The target is an acyl carrier protein, possibly only one domain of it.

Target sequence: MNREQIFALICAHLADELEVNPGAIRESTRFKEDLEADSLDLYTLVQELEDNCAVKISDEQAAKILTVGEAVEFVLANSAHVDRSQQPPARTSQGSDPE

Starting binder, a nanobody numbered sequentially along the chain: QVKLEESGGGLVQAGGSLRLSCAASGRTFDILITGWFRQTPGKERELVAAIYRRGGYTHYADSVKGRFTISRDNAKSTVYLQMNSLKPEDTAVYYCAASTRDTFGFYWGPGTQVTVSS

Predicted structure:
Amino acid sequence: MNREQIFALICAHLADELEVNPGAIRESTRFKEDLEADSLDLYTLVQELEDNCAVKISDEQAAKILTVGEAVEFVLANSAHVDRSQQPPARTSQGSDPE
Amino acid sequence: QVKLEESGGGLVQAGGSLRLSCAASGRTFDILITGWFRQTPGKERELVAAIYRRGGYTHYADSVKGRFTISRDNAKSTVYLQMNSLKPEDTAVYYCAASTRDTFGFYWGPGTQVTVSS
């Protein structure tokens, strides 16, 4: 996935969870201050990042994910592991079937 | 598990219009975002327009604002891209893409060619 796709995915999840306008979201947007995310919302976000990237996020790492752009950077840094493990070499088509 | 099928592509003269359709089947209730991407040879897929489940909010790339309109018919599980005032630089393969609650990725349609002649 490229940066634009990751940003669109994060915005879609934020809009669904926080009931916010995804069109107003920027990479500089702060979860607490700008989107009014509470502790449960932030916990849920971290759990989603761990699940989708197949990694554990320490409390110290989670403390560094304060803006949408930092969440994008986290997925970018870890999506190489996810992409390689979830997309076998294509002999036909790829990427359309969720397994 | 979502399947997407595009239609409505083709050849059109500059200044003309096309409407693309993206029919979704499978677990369509779980879709959070449906978007249109386009790709020219040698370039990455570029997001053109998106419509979100939440509130029906939309997003457009700057290059298509005011010319393209994305809309959704929930009863038909279909998303449309109305493309007006087409330019030769709009020539691309257009892909419908959708993401669900359970995935961090897009399901992709097979793509439809749009060719705008001058």

Both the structures and the effects on binding described here are computed, not measured in an experiment.

The first design carries the mutation G105Y in CDR3. In the starting binder, G105 has no side chain to offer and only grazes the target's M1 and L9. The mutation is predicted to be helpful, and Y105 is carried forward in the running best. The modelled pose shifts: Y105 now rests against the target's P88, while the binder's F104 loses a backbone hydrogen bond to the target's N52. The likely gain is aromatic surface, which sits well against proline.

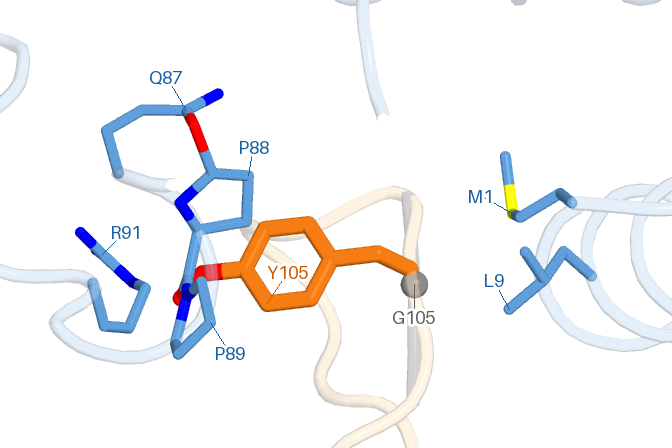
Close-up of G105Y, with the old side chain in gray, the new one in orange and target residues including M1, L9, P88 and R91 in blue. Dashes in these pictures mark polar contacts in a single prediction; a bond that most other predictions lack is treated as absent in the text.

The next design tests R54Y in CDR2. R54 lies against the target's A15 and E19 and forms a salt bridge with E19. The calculation strongly disfavors the change, so R54 stays. The model no longer settles on a trustworthy pose, which leaves no new contacts to read. Perhaps the broad, rigid ring fits poorly where arginine's slim chain did.

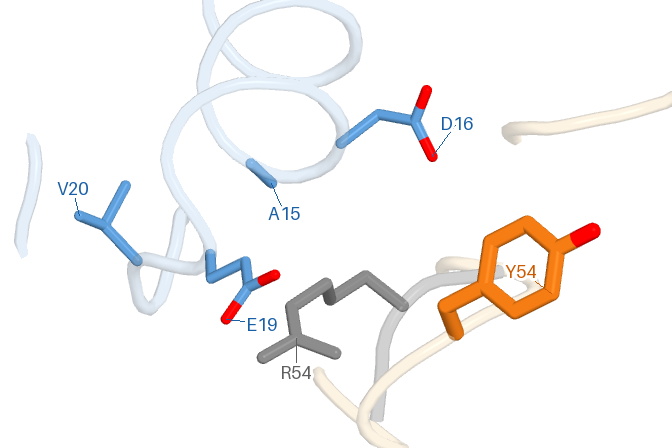
Close-up of R54Y laid onto the earlier design's pose, with the target's A15, D16, E19 and V20.

Y52I/Y57K/F106Y changes three aromatic residues at once. In the running best, Y52 sits on the target's C11, A12 and P22, Y57 covers N21 and P22, and F106 in CDR3 nestles against Q5 and L9. The triple mutant is a much poorer predicted binder and is dropped. Its placement on the target is too uncertain to interpret. Lost aromatic surface in CDR2 may contribute, but the three mutations cannot be told apart.

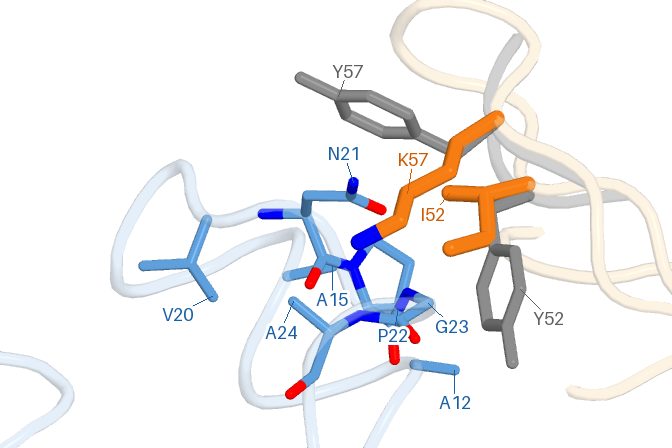
Close-up of Y52I and Y57K laid onto the earlier design's pose, with target residues including A12, N21 and P22.

Y57N/R101A/D102S returns to Y57, which still covers the target's N21 and P22, and adds two CDR3 mutations. R101 makes only slight contact with the target's H13 and D16, and D102 has no steady contact. This design ranks far worse than the running best, which is unchanged. Again the predicted complex is unreliable. Asparagine lacks tyrosine's ring, a plausible part of the loss, though the combination hides each mutation's share.

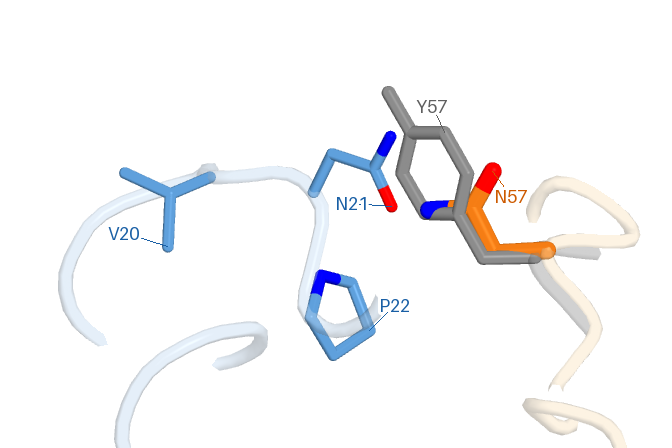
Close-up of Y57N laid onto the earlier design's pose, with the target's V20, N21 and P22.

S99K acts alone in CDR3, where S99 just brushes the target's L9. It is predicted to be harmful, so S99 is kept. The pose shifts, and K99 lies along the target's L9 and A12. Elsewhere, F104 regains its backbone hydrogen bond to N52 and F106 reaches A8, but L32 leaves H13, R54 leaves A15, and T103 loses a backbone hydrogen bond to H13. With contacts both gained and lost, the list does not clearly explain the drop.

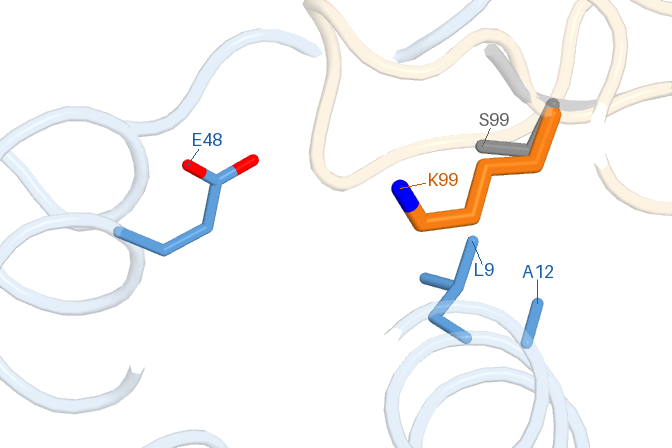
Close-up of S99K, the old binder laid onto the new pose, with the target's L9, A12 and E48.

D102L/F104I pairs a residue without steady contacts, D102, with a well-buried one: F104 touches the target's M1, L9, I10, H13, N52 and V75. The pair underperforms the running best by a wide margin in silico and is not kept. No dependable pose emerges. Isoleucine is smaller than phenylalanine and has no ring, so it may fill this greasy site less well, but D102L could also be to blame.

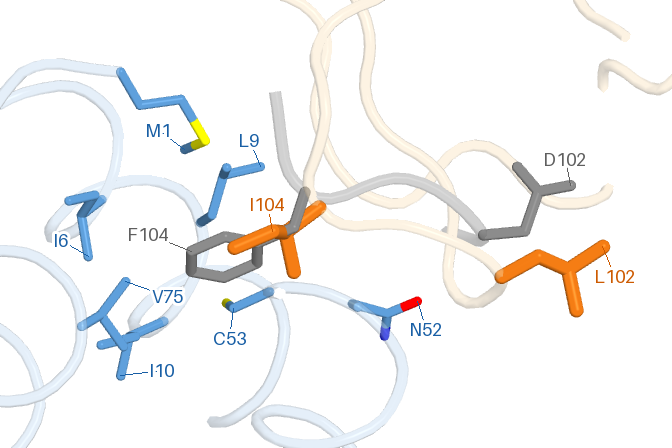
Close-up of F104I and D102L, with target residues including M1, L9, I10, N52 and V75.

T100I/F104Y/F106L alters three CDR3 positions. T100 lightly touches the target's H13, F104 fills the same greasy site as before, and F106 sits on Q5 and L9. The calculation heavily disfavors the set, and the running best stands. The binder's position cannot be modelled with confidence. Tyrosine's added hydroxyl may be unwelcome among greasy residues, though nothing here separates it from the other two mutations.

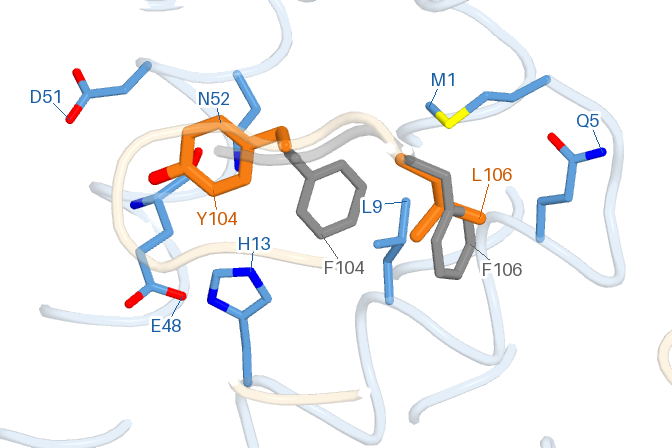
Close-up of F104Y and F106L laid onto the earlier design's pose, with target residues including Q5, L9, H13, E48 and N52.

R54V/S99K brings back the lysine together with a new CDR2 residue. R54 holds the target's A15 and E19, with a salt bridge to E19, and S99 barely meets L9. The pair outperforms the running best in silico, so V54 and K99 are both carried forward. V54 rests on A15, D16 and E19, while K99 lies on L9 and A12 and forms a salt bridge with E48. The pose shifts, F106 gains A8, and some contacts with H13 disappear. Opposite charges probably help at K99, yet S99K alone ranked worse, so the gain depends on the company of R54V, which is untested by itself.

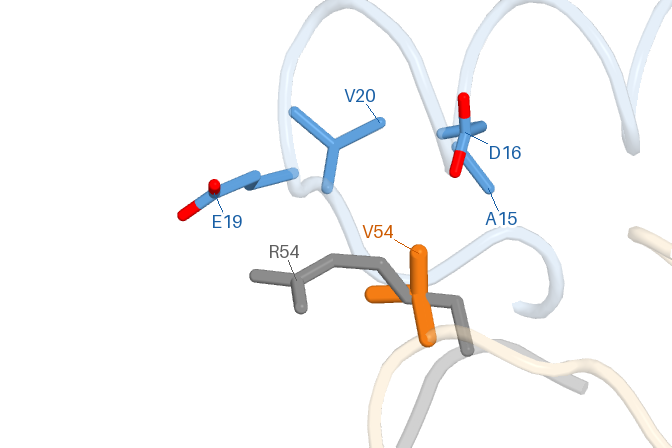
Close-up of R54V, with the target's A15, D16, E19 and V20.

Y52I/K99Y starts from that new running best. Y52 covers the target's C11, A12 and P22, and K99 has its salt bridge with E48 and contacts with L9 and A12. This is a far poorer predicted binder, and neither mutation is kept. The modelled complex loses its certainty. Tyrosine cannot supply lysine's positive charge opposite E48, a possible factor, but Y52I may matter as much.

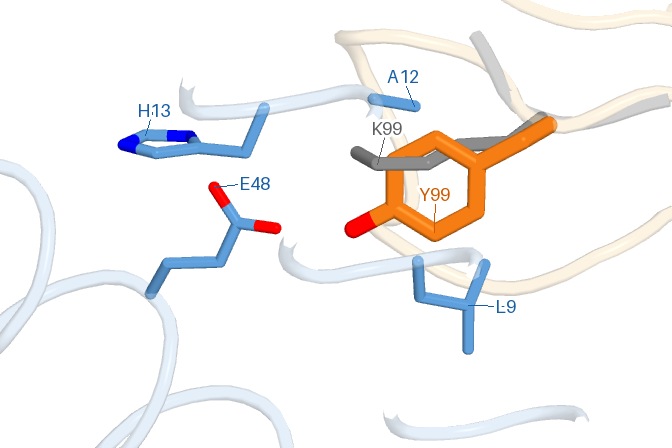
Close-up of K99Y laid onto the earlier design's pose, with the target's L9, A12, H13 and E48.

T103S trims one methyl group from a CDR3 residue that only skims the target's E48. It is predicted to be harmless, with about the same rank, and T103 stays. S103 has no steady contact with the target. So little was touching before that a small change in size would be expected to matter little.

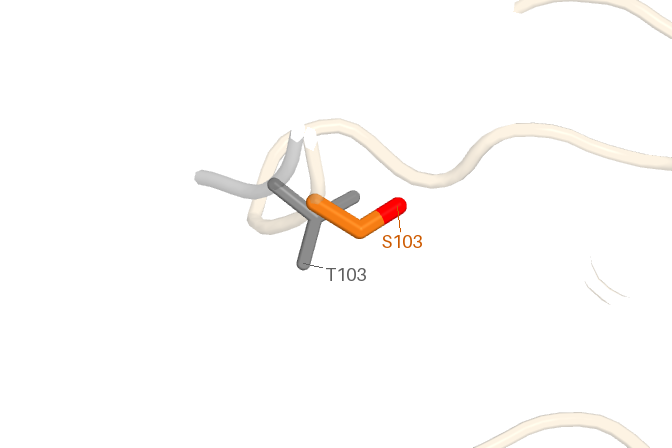
Close-up of T103S, where no target residue is close enough to be drawn.

I33K/Y105P/F106R spans CDR1 and CDR3. I33 sits on the target's A12, Y105 now leans on Q86, and F106 contacts Q5, A8 and L9. The design ranks far worse, and the running best remains. Its pose is not reliable enough to give new contacts. Placing positive charges beside greasy residues such as A12, A8 and L9 is a likely cost, although the effects of the three mutations remain entangled.

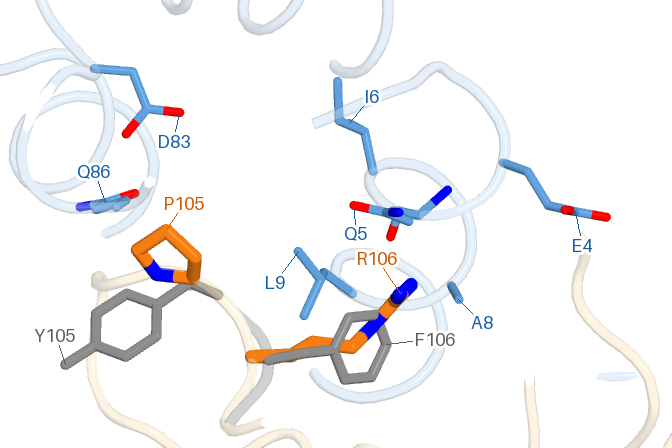
Close-up of F106R and Y105P laid onto the earlier design's pose, with target residues including Q5, A8, L9 and Q86.

F104Y now comes alone. F104 touches the target's I6, L9, I10, E48, N52 and V75. The single mutation is predicted to be very harmful, and F104 is retained. The pose shifts, Y104 keeps only E48 and N52, and K99 leaves A12. The extra hydroxyl makes the ring more polar, which probably suits this greasy site poorly.

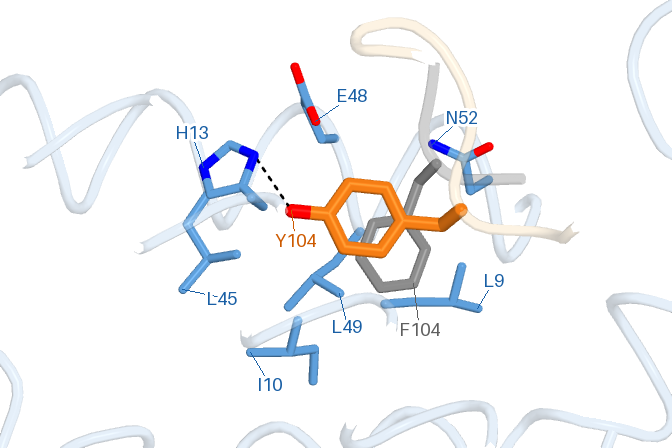
Close-up of F104Y, with target residues including L9, I10, E48 and N52.

Y57D isolates the CDR2 position that covers the target's N21 and P22. It is disfavored by the calculation, so Y57 stays. D57 still meets P22 but loses N21. The smaller side chain offers no aromatic surface, which may account for the decline.

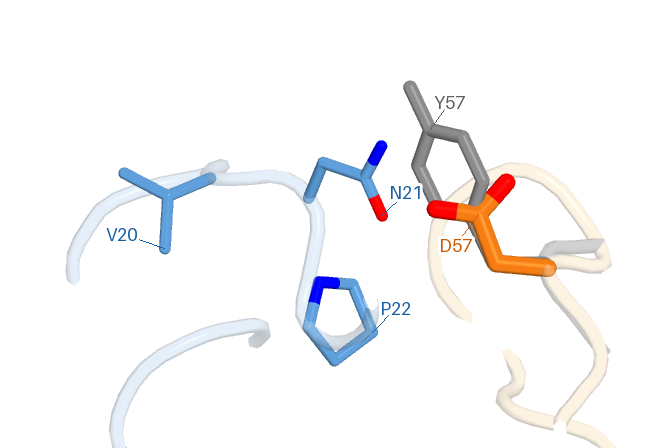
Close-up of Y57D, with the target's V20, N21 and P22.

I33M/R101S/D102G combines a CDR1 change with two in CDR3. I33 rests on the target's A12, R101 has a salt bridge with D16, and D102 has no steady contact. The trio is a better predicted binder, and M33, S101 and G102 all enter the running best. M33 keeps A12, S101 touches nothing steadily, and the backbone of G102 hydrogen-bonds to E48 and N52. Y57 also gains V20, while L32 loses A12. Glycine's flexibility may allow the new backbone bonds, but the improvement belongs to the three together.

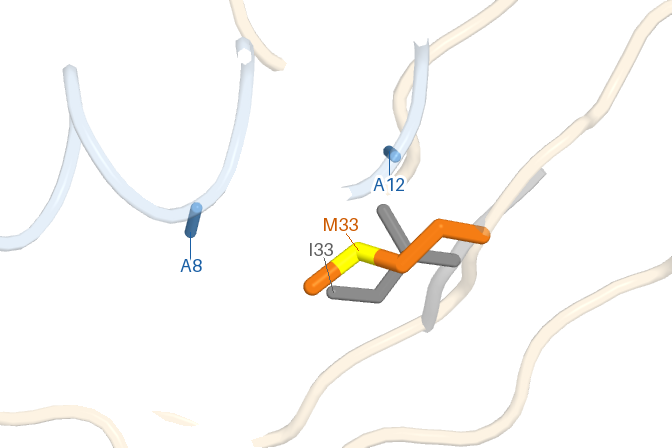
Close-up of I33M, with the target's A8 and A12.

R53L/F104L/Y107F begins with R53 in a salt bridge with the target's D16. F104 reaches M1, I6, L9, I10, E48, L49, N52, C53 and V75, with a backbone hydrogen bond to N52, and Y107 barely meets P98. The set is predicted to be harmful and is left behind. L53 and F107 have no steady contacts, and L104 keeps only L9, E48, L49 and N52. Lost charge pairing and a smaller side chain at 104 are both plausible causes.

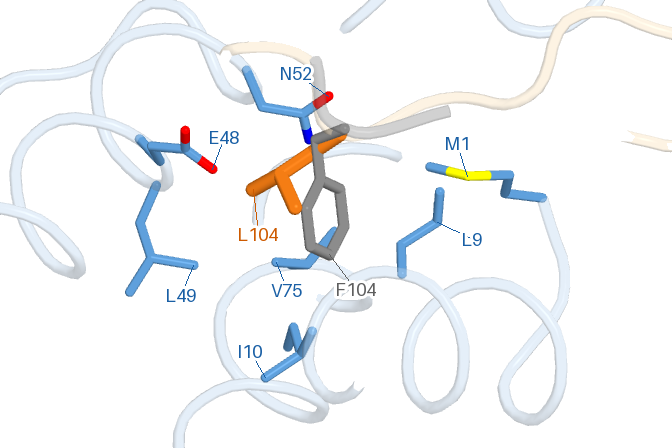
Close-up of F104L, with target residues including M1, L9, I10, E48, N52 and V75.

F104N puts a short, polar side chain where F104 has that same broad set of greasy contacts. It ranks far worse, and F104 stays. N104 touches only E48 and N52, while Y57 loses V20 and G102 loses its backbone hydrogen bond to N52. Asparagine is probably too small and too polar to replace the ring.

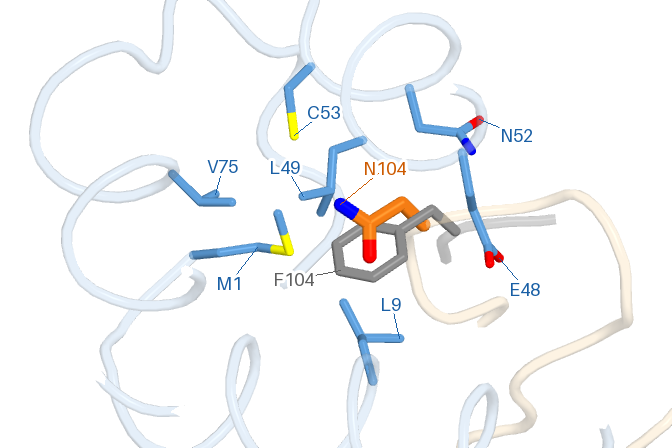
Close-up of F104N, with target residues including M1, L9, E48, L49, N52 and V75.

The overall best is therefore the I33M/R101S/D102G design, which also carries R54V, S99K and G105Y. It is predicted to be a far better binder than the starting nanobody.

Final binder: QVKLEESGGGLVQAGGSLRLSCAASGRTFDILMTGWFRQTPGKERELVAAIYRVGGYTHYADSVKGRFTISRDNAKSTVYLQMNSLKPEDTAVYYCAAKTSGTFYFYWGPGTQVTVSS

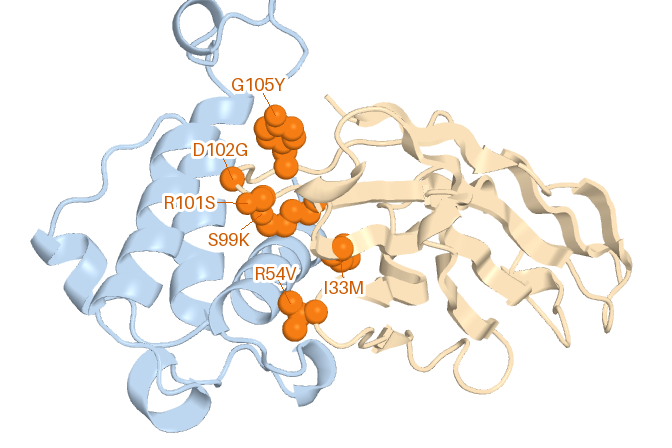
The whole final complex, with the target in pale blue, the binder in pale orange and the side chains that differ from the start as orange spheres.

For this target, the predictions favor a phenylalanine at 104 above all. It fills a greasy site lined by the target's L9, I10 and V75, and tyrosine or asparagine there ranks far worse even as a single change. Isoleucine and leucine also appear only in designs that lose ground, though always with other mutations. F106, beside Q5, A8 and L9, looks worth keeping as well, but its replacements were never tested alone.

In CDR2, the predictions favor tyrosine at 57 over aspartate, against N21 and P22; lysine and asparagine there are found only in poorly ranked combinations. Y52, on A12 and P22, is probably best left aromatic, since isoleucine fares badly in both combinations that include it. At 54, a small valine is favored alongside K99, while tyrosine is strongly disfavored.

Charge should go where an acidic partner waits. K99 can pair with the target's E48, but its benefit is seen only with V54. R53 pairs with D16, and losing it coincides with a worse rank, though not in isolation. Positive charge facing A8, A12 or L9 is best avoided. G102 offers backbone bonds to E48 and N52, with its own share of the gain unresolved. Y105 helps when introduced, but it has no steady contact in the final model, so its lasting role is unclear.